The starting design was a helical minibinder of 93 residues, modelled against a DUF7480 domain-containing protein from Winslowiella.

Target sequence: MMKSSILLLLVFILAGCESADPRPKIFPANVFTLNDHVCVLVPAAEGEFLLSVEINGTGSEERLRKVFIHNKPIYLSSQRCVPLFGYQFESGRAYGVSVQAVTQENQQNNTAGRIYTVSFSLWKDQSNKLQVAIQ

Starting binder sequence: MQRDERLLRRFIRQLRRRGQEDMARVVEGMMDLLERMRRQRASGSSSRRMQIYQGKFRASMRYLQQQEREQPQLRRMIRQIIRALRRLQRMNQ

Predicted structure:
């Protein structure tokens, strides 16, 4: 009797501690143009820094993927454009941008960070100014 | 299917003759996205890649809808392009 009750309680405790989602949560990013350059803004939480940037365009396989090593973290801010590392956007194409962000607490605790994503189309208007349409 | 693809390629040529290079590129890209989505469904692969294709297709569609409002001289052609793209999209399902 005693051993069966204790065993059932231990199983309940262990089962309750096993639920963790190892995949990062996905959030929207915003995009606009500044002086004919593409700016991606993410609603970064305090202490979030850049783990990776991925850019995919339509047409040819013009893809950027950069992964960052932790000797000099690049901190994200909701007030500054995400660095896109000189990626050359072309008018008349659609793009998807994914920004993976983590905190030091995420890395210390081996927990997932966040992914910020946005899809958009680019064109030049009659004044030759770069314009963006977001889904 | 083949009829709508030929129609869209004709519209792409007409757009280019009218100096509408960006719109022509967007329509070409949307046709390519539909083909990539069809292949992605057939392979049963990652939903992440499908979400990326769908997001780019929707953003391109919003661009065409904006051009339909802003370019009245092209409005009829843009409507026909949108309708043909939506027919192709339905057939890929």
């Amino acid at each position: 009797m005693m051993k069966s009750s204790i065993l059932l309680l231990l199983v309940f405790i262990l089962a309750g501690c096993e639920s963790a989602d190892p995949r990062p949560k996905i959030f929207p990013a915003n995009v606009f143009t500044l002086n004919d350059h593409v700016c991606v803004l993410v609603p970064a939480a305090e202490g979030e820094f850049l783990l990776s940037v991925e850019i995919n365009g339509t047409g040819s396989e013009e893809r950027l993927r950069k992964v960052f090593i932790h000797n000099k973290p690049i901190y994200l801010s909701s007030q500054r454009c995400v660095p896109l590392f000189g990626y050359q956007f072309e008018s008349g194409r659609a793009y998807g941008v994914s920004v993976q962000a983590v905190t030091q607490e995420n890395q210390q605790n081996n927990t997932a960070g966040r992914i910020y994503t946005v899809s958009f189309s680019l064109w030049k208007d009659q004044s030759n100014k770069l314009q963006v349409a977001i889904q | 299917m083949q009829r709508d693809e030929r129609l869209l390629r004709r519209f792409i040529r007409q757009l280019r003759r009218r100096g509408q290079e960006d719109m022509a590129r967007v329509v070409e890209g949307m046709m390519d996205l539909l083909e990539r989505m069809r292949r992605q469904r057939a392979s049963g692969s990652s939903s992440r890649r499908m979400q990326i294709y769908q997001g780019k297709f929707r953003a391109s569609m919003r661009y065409l809808q904006q051009q339909e409002r802003e370019q009245p001289q092209l409005r009829r052609m843009i409507r026909q392009i949108i309708r043909a793209l939506r027919r192709l999209q339905r057939m890929n399902q």

The binder lay with its second and third helices against a site formed mostly of target strands. From helix 2, Asp22, Arg25 and Val26 gathered around target Ser91 and Gly92, while Leu33 touched target Thr58. From helix 3, Lys56 rested on target Thr58, Ala94 and Tyr95. Further along, Arg58, Ala59 and Arg62 met the target's terminal Gln135, and Tyr63 and Gln66 lay against its Trp123.

All structures and changes in binding described here came from computation, with none measured experimentally. Each round altered the baseline, meaning the best design up to that point.

## Round 1: position 14

Changing glutamine 14 to glutamate left predicted affinity essentially unchanged. This helix 1 position made no lasting contact with the target in either form, which probably explained its indifference to the added charge. The starting design remained the baseline.

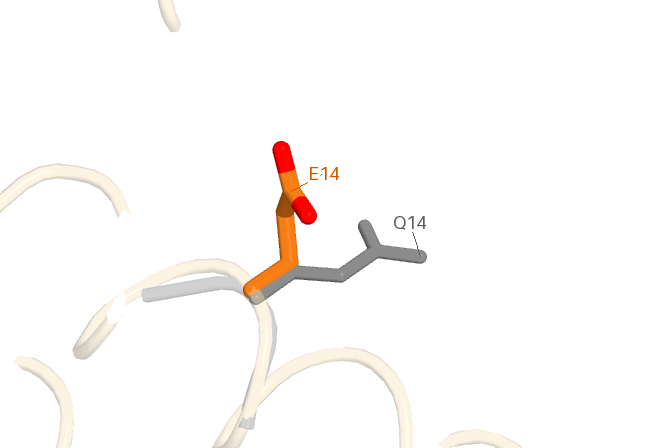
Glutamine 14 to glutamate, with the old side chain gray and the new one orange; target residues, blue in these close-ups, are too distant to appear here. Dashes in these pictures mark polar contacts in a single prediction; some don't hold up in repeat predictions, and the text doesn't count them.

## Round 2: positions 25 and 67

Arginine 25 to alanine, combined with glutamine 67 to asparagine, sharply decreased predicted affinity. Arg25 had hydrogen-bonded to the backbone of target Ser91 and leaned on Gly92, whereas Gln67 only grazed target Trp123. The variant could not be placed reliably on the target. Alanine's side chain cannot hydrogen-bond, a plausible cause, although the two effects were not separated. Both substitutions were dropped.

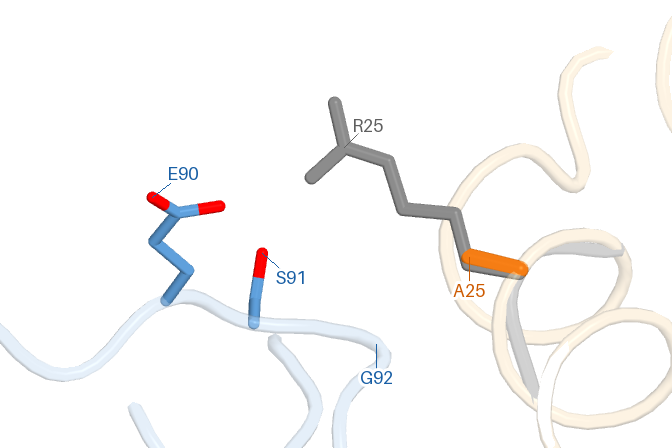
Arginine 25 to alanine, overlaid on the earlier pose, beside target Glu90, Ser91 and Gly92.

## Round 3: positions 59 and 63

Substituting alanine 59 to leucine and tyrosine 63 to leucine was computed to be strongly unfavorable. Ala59 had fitted against target Phe120 and Gln135, and Tyr63 against target Trp123. No dependable binding arrangement emerged. Crowding at 59, loss of the aromatic ring at 63, or both could have been responsible, and neither change was kept.

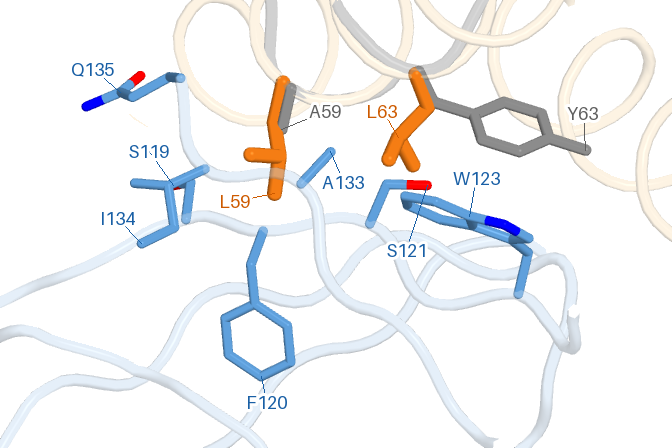
Alanine 59 to leucine and tyrosine 63 to leucine, overlaid on the earlier pose, near target Phe120, Trp123 and Gln135.

## Round 4: positions 55 and 56

With glycine 55 to proline and lysine 56 to aspartate, predicted affinity was much lower. Gly55 had only brushed the target, but Lys56 had hydrogen-bonded to the backbone of target Gly57 and lain across Thr58, Ala94 and Tyr95. The variant's placement was uncertain. Proline may have distorted helix 3, and the short, acidic aspartate may have suited this surface poorly. The pair was discarded.

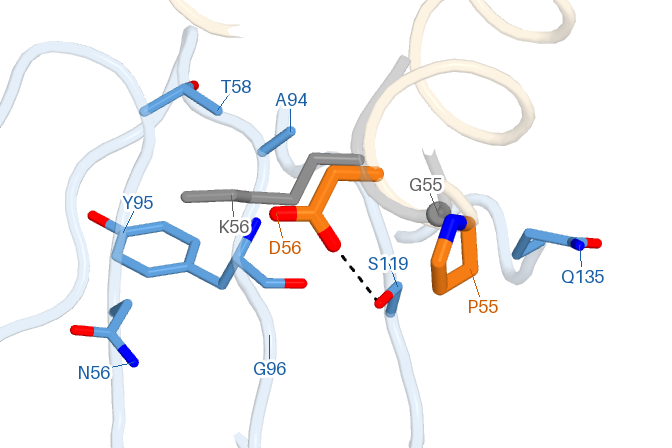
Glycine 55 to proline and lysine 56 to aspartate, near target Thr58, Ala94, Tyr95 and Ser119.

## Round 5: position 63

Predicted affinity decreased on changing tyrosine 63 to phenylalanine. The ring still rested on target Trp123, although binder Arg62 lost its hydrogen bond to the backbone of target Gln135. Only a hydroxyl had been removed, and it had no identified bonding partner, so the contacts did not fully explain the decline. Tyrosine was retained.

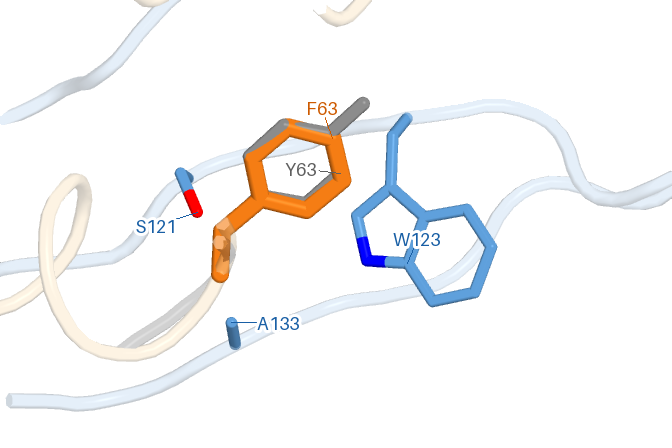
Tyrosine 63 to phenylalanine, with target Ser121, Trp123 and Ala133.

## Round 6: position 33

Leucine 33 to valine gave a far lower predicted affinity. Leu33 had reached from helix 2 to target Thr58, and the variant had no well-defined position on the target. Valine is shorter and less suited to helices, so it may have missed that contact or disturbed the binder's own packing. Leucine stayed.

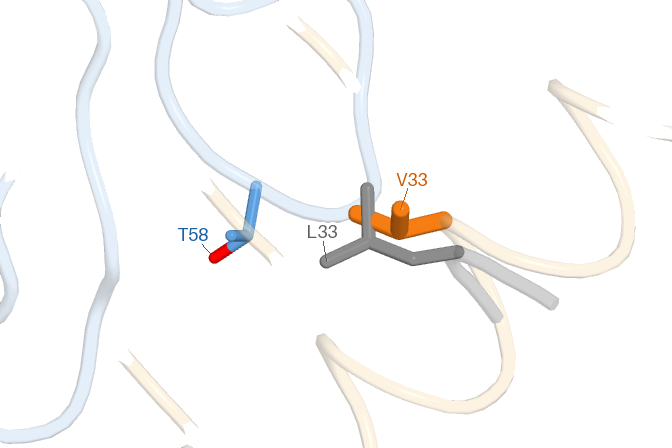
Leucine 33 to valine, beside target Thr58.

## Round 7: position 63

The substitution of tyrosine 63 to tryptophan was computed to be highly unfavorable. Where tyrosine had settled against target Trp123, the larger ring yielded no trustworthy complex, perhaps for lack of room. With phenylalanine also predicted to be weaker, aromatic character alone appeared insufficient here. The baseline was unchanged.

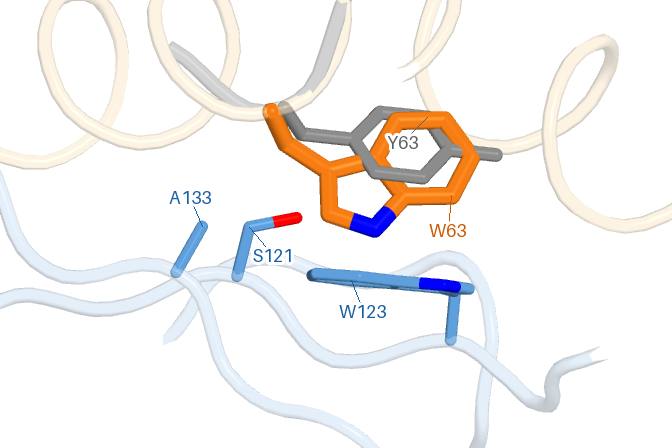
Tyrosine 63 to tryptophan, overlaid on the earlier pose, near target Ser121, Trp123 and Ala133.

## Round 8: positions 26 and 67

When valine 26 to tyrosine was paired with glutamine 67 to glutamate, predicted affinity fell steeply. Val26 had sat close enough to target Gly92 for their backbones to hydrogen-bond, while Gln67 lay at the fringe of target Trp123. The modelled arrangement became unreliable. A bulky tyrosine could have blocked that close approach, though the new charge at 67 may also have mattered. Neither was adopted.

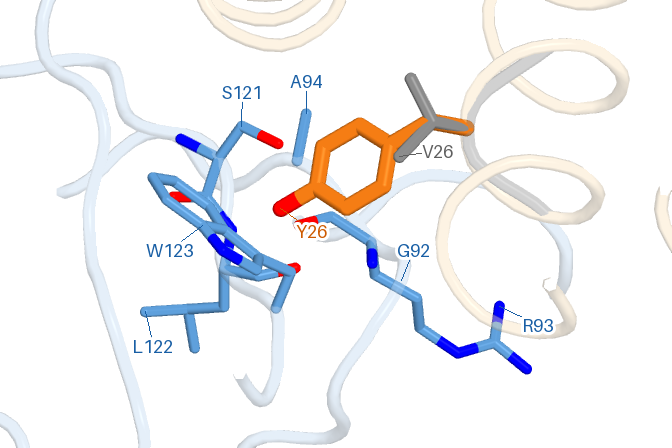
Valine 26 to tyrosine, overlaid on the earlier pose, near target Gly92, Arg93, Ala94 and Trp123.

## Round 9: positions 58 and 66

Arginine 58 to phenylalanine, together with glutamine 66 to arginine, increased predicted affinity. Binder Phe58 stayed against target Gln135 but gave up arginine's hydrogen bond. Arg66 lay on target Trp123, as glutamine had. Arginine's flat, positively charged end can interact well with a tryptophan ring, which offered one explanation, but neither substitution was tested alone. This variant became the baseline.

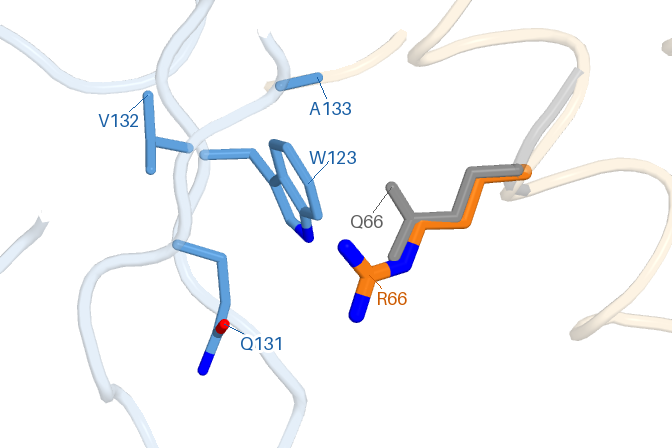
Glutamine 66 to arginine, with target Trp123, Gln131, Val132 and Ala133.

## Round 10: position 56

Changing lysine 56 to glutamate lowered predicted affinity greatly. Glutamate preserved lysine's contacts with target Ala94 and Tyr95, also touched target Thr58, and hydrogen-bonded to the backbone of Gly96. The contacts therefore did not account for the result. The cost of partly burying a negative charge might have, consistent with the aspartate variant in round 4. The substitution was rejected.

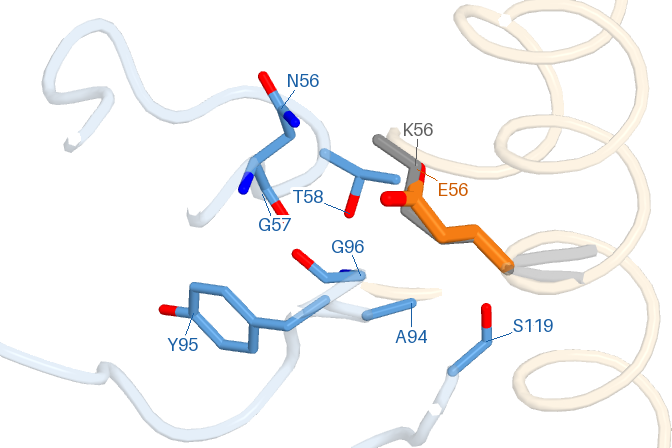
Lysine 56 to glutamate, among target Thr58, Ala94, Tyr95 and Gly96.

## Round 11: position 60

For serine 60 to histidine, predicted affinity was much higher. Serine had scarcely reached target Ala94 and Ser121. Histidine pressed against both, extended to target Arg93, and hydrogen-bonded to Ser121. Binder Ala59 traded a backbone hydrogen bond to Ser121 for packing, and Val26 lost its backbone bond to target Gly92. The ring seemed to fill an underused space while supplying a polar partner for Ser121, outweighing those losses. His60 joined the baseline.

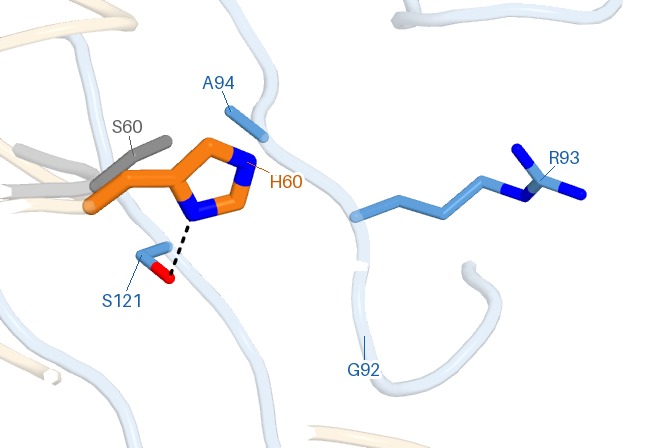
Serine 60 to histidine, with target Gly92, Arg93, Ala94 and Ser121.

## Round 12: position 25

Arginine 25 to asparagine caused a large decrease in predicted affinity, and the variant found no convincing placement. Despite lying near the similarly charged target Arg93, arginine had bonded to the backbone of target Ser91 and covered Gly92. Asparagine, like alanine in round 2, was probably too short to do the same. Arg25 was kept.

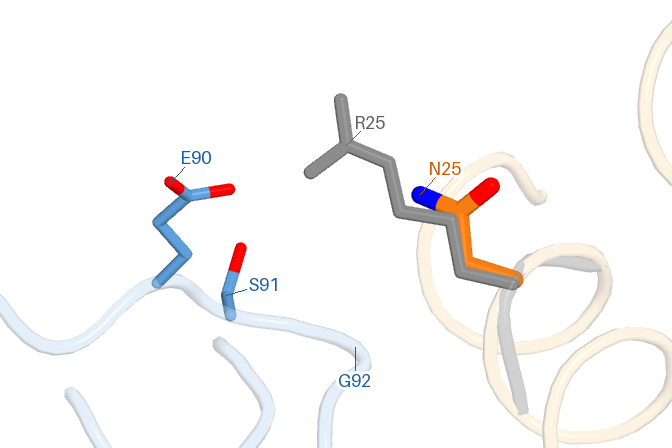
Arginine 25 to asparagine, overlaid on the earlier pose, beside target Glu90, Ser91 and Gly92.

## Round 13: position 58

Phenylalanine 58 to glutamine was computed to be roughly neutral. Both side chains leaned on target Gln135, suggesting that this contact did not need an aromatic ring. The baseline kept phenylalanine.

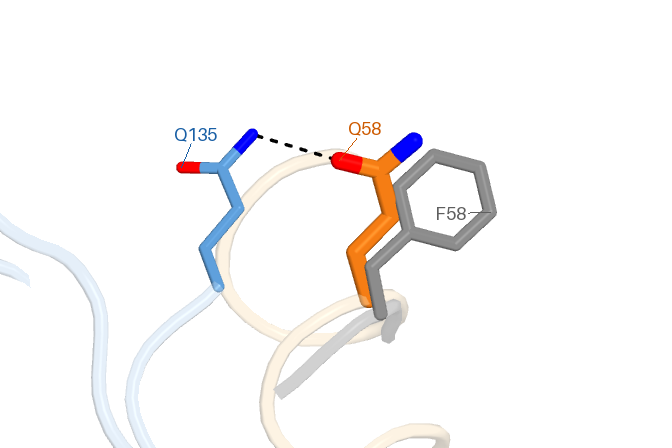
Phenylalanine 58 to glutamine, beside target Gln135.

## Round 14: positions 56 and 58

The combination of lysine 56 to leucine and phenylalanine 58 to arginine was computed to be favorable. In the baseline, binder Lys56 had hydrogen-bonded to the backbone of target Asn56 and Gly57. Leucine gave up those bonds but stayed on target Ala94 and Tyr95, and the restored Arg58 again hydrogen-bonded to target Gln135. Nearby, binder Ala59 gained contact with target Ser119, while it and His60 stopped packing against Ser121.

An uncharged side chain may have been easier to bury at 56, and the recovered bond at 58 may have helped, but their shares were unresolved. Both were carried forward.

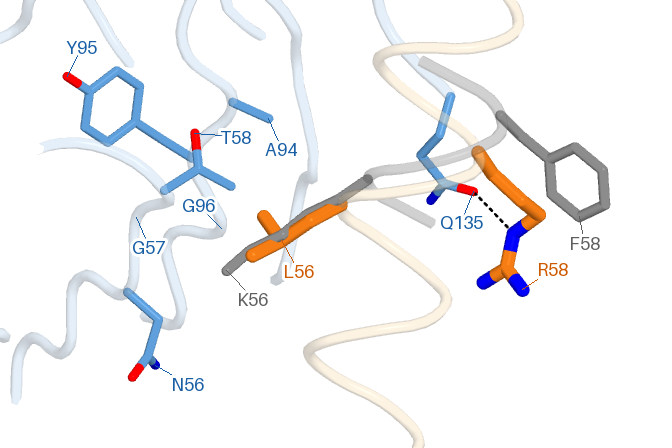
Lysine 56 to leucine and phenylalanine 58 to arginine, with target Asn56, Ala94, Tyr95 and Gln135.

## Round 15: position 22

Predicted affinity dropped markedly with aspartate 22 to asparagine. Asp22 had hydrogen-bonded to target Ser91 and the backbone of Lys124 while nestling against Gly92 and Trp123. The variant could not be positioned with confidence. Because asparagine is nearly the same size, the charge or the paired acceptor oxygens of aspartate probably mattered. The change was not kept.

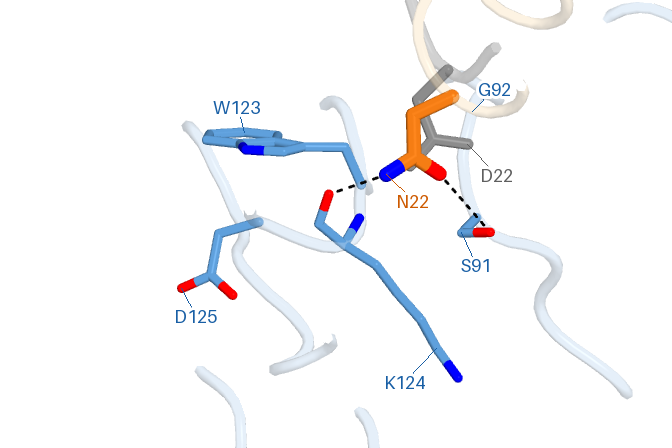
Aspartate 22 to asparagine, among target Ser91, Gly92, Trp123 and Lys124.

## Round 16: positions 22 and 58

Aspartate 22 to glutamate, made alongside arginine 58 to lysine, left predicted affinity far lower. Both changes conserved charge, yet no reliable complex was obtained. The longer glutamate may have misaligned the bonds to target Ser91 and Lys124. Position 58, facing target Gln135, had accepted varied side chains, which made 22 the likelier cause without isolating it. The baseline stood.

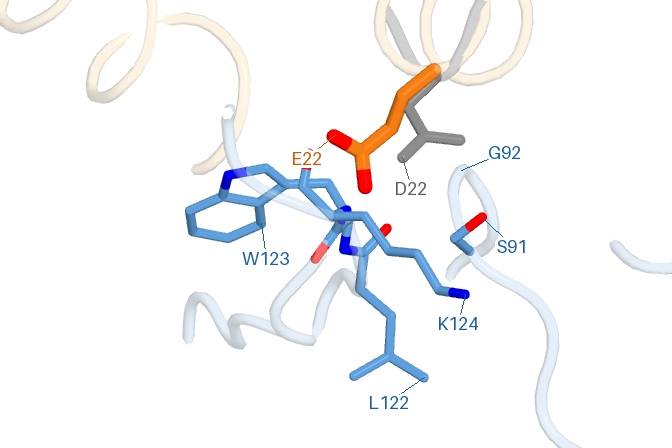
Aspartate 22 to glutamate, overlaid on the earlier pose, near target Ser91, Gly92, Trp123 and Lys124.

## Round 17: positions 62 and 67

Together, arginine 62 to valine and glutamine 67 to asparagine were computed to be very unfavorable. Arg62 had lain along target Gln135, with Gln67 just reaching target Trp123, and the variant's placement was doubtful. Valine lacks arginine's reach, but both new residues also favor helices less, so the cause remained open. Both were discarded.

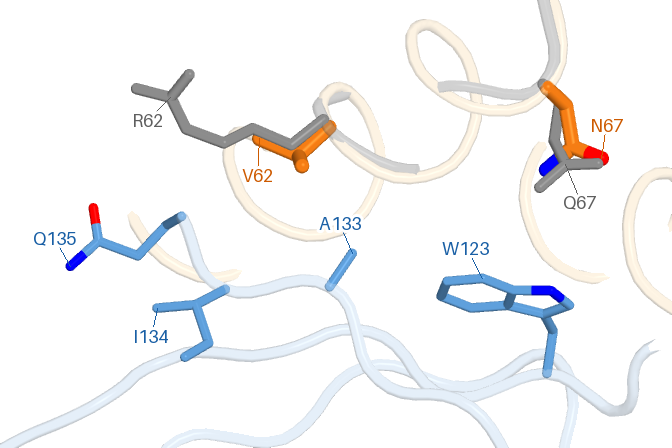
Arginine 62 to valine and glutamine 67 to asparagine, overlaid on the earlier pose, near target Trp123, Ile134 and Gln135.

## The final design

The best design was the baseline from round 14. It differed from the start by lysine 56 to leucine, serine 60 to histidine and glutamine 66 to arginine, all in helix 3. Its predicted affinity was far higher, and its interface was modelled with confidence. Binder Arg48 also formed a salt bridge with target Glu54, despite the nearby positive charge of target Arg65, and binder Ile52 touched target Asn56.

Final binder sequence: MQRDERLLRRFIRQLRRRGQEDMARVVEGMMDLLERMRRQRASGSSSRRMQIYQGLFRAHMRYLQRQEREQPQLRRMIRQIIRALRRLQRMNQ

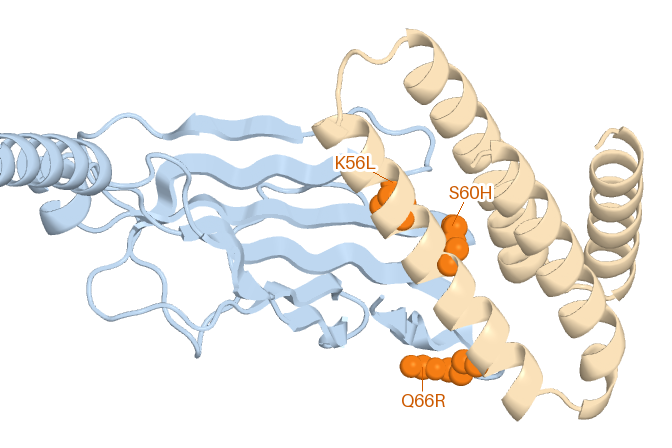
The final complex, with the target pale blue, the binder pale orange and the side chains that differ from the start as orange spheres.

## What the predictions favored

On helix 2, the predictions favored aspartate at 22, bonded to target Ser91 and Lys124, a long arginine at 25 reaching the Ser91 backbone, and leucine at 33 against target Thr58. Even conservative replacements at 22 and 33 were costly. A compact valine at 26 appeared to suit target Gly92, on evidence from a paired change.

On helix 3, the clearest predicted gain came from histidine at 60, covering target Arg93 and Ala94 and bonding to Ser121. Tyrosine was the preferred ring at 63 against target Trp123. Leucine at 56, over target Ala94 and Tyr95, and arginine at 66, on Trp123, each arrived in a favorable pair. Position 58 was comparatively tolerant.

The predictions argued against an acidic residue at 56 and shorter side chains at 25 or 33. Less certainly, since these were tested only in pairs, they disfavored added bulk at 26 or 59, proline at 55, valine at 62 and replacing glutamine at 67.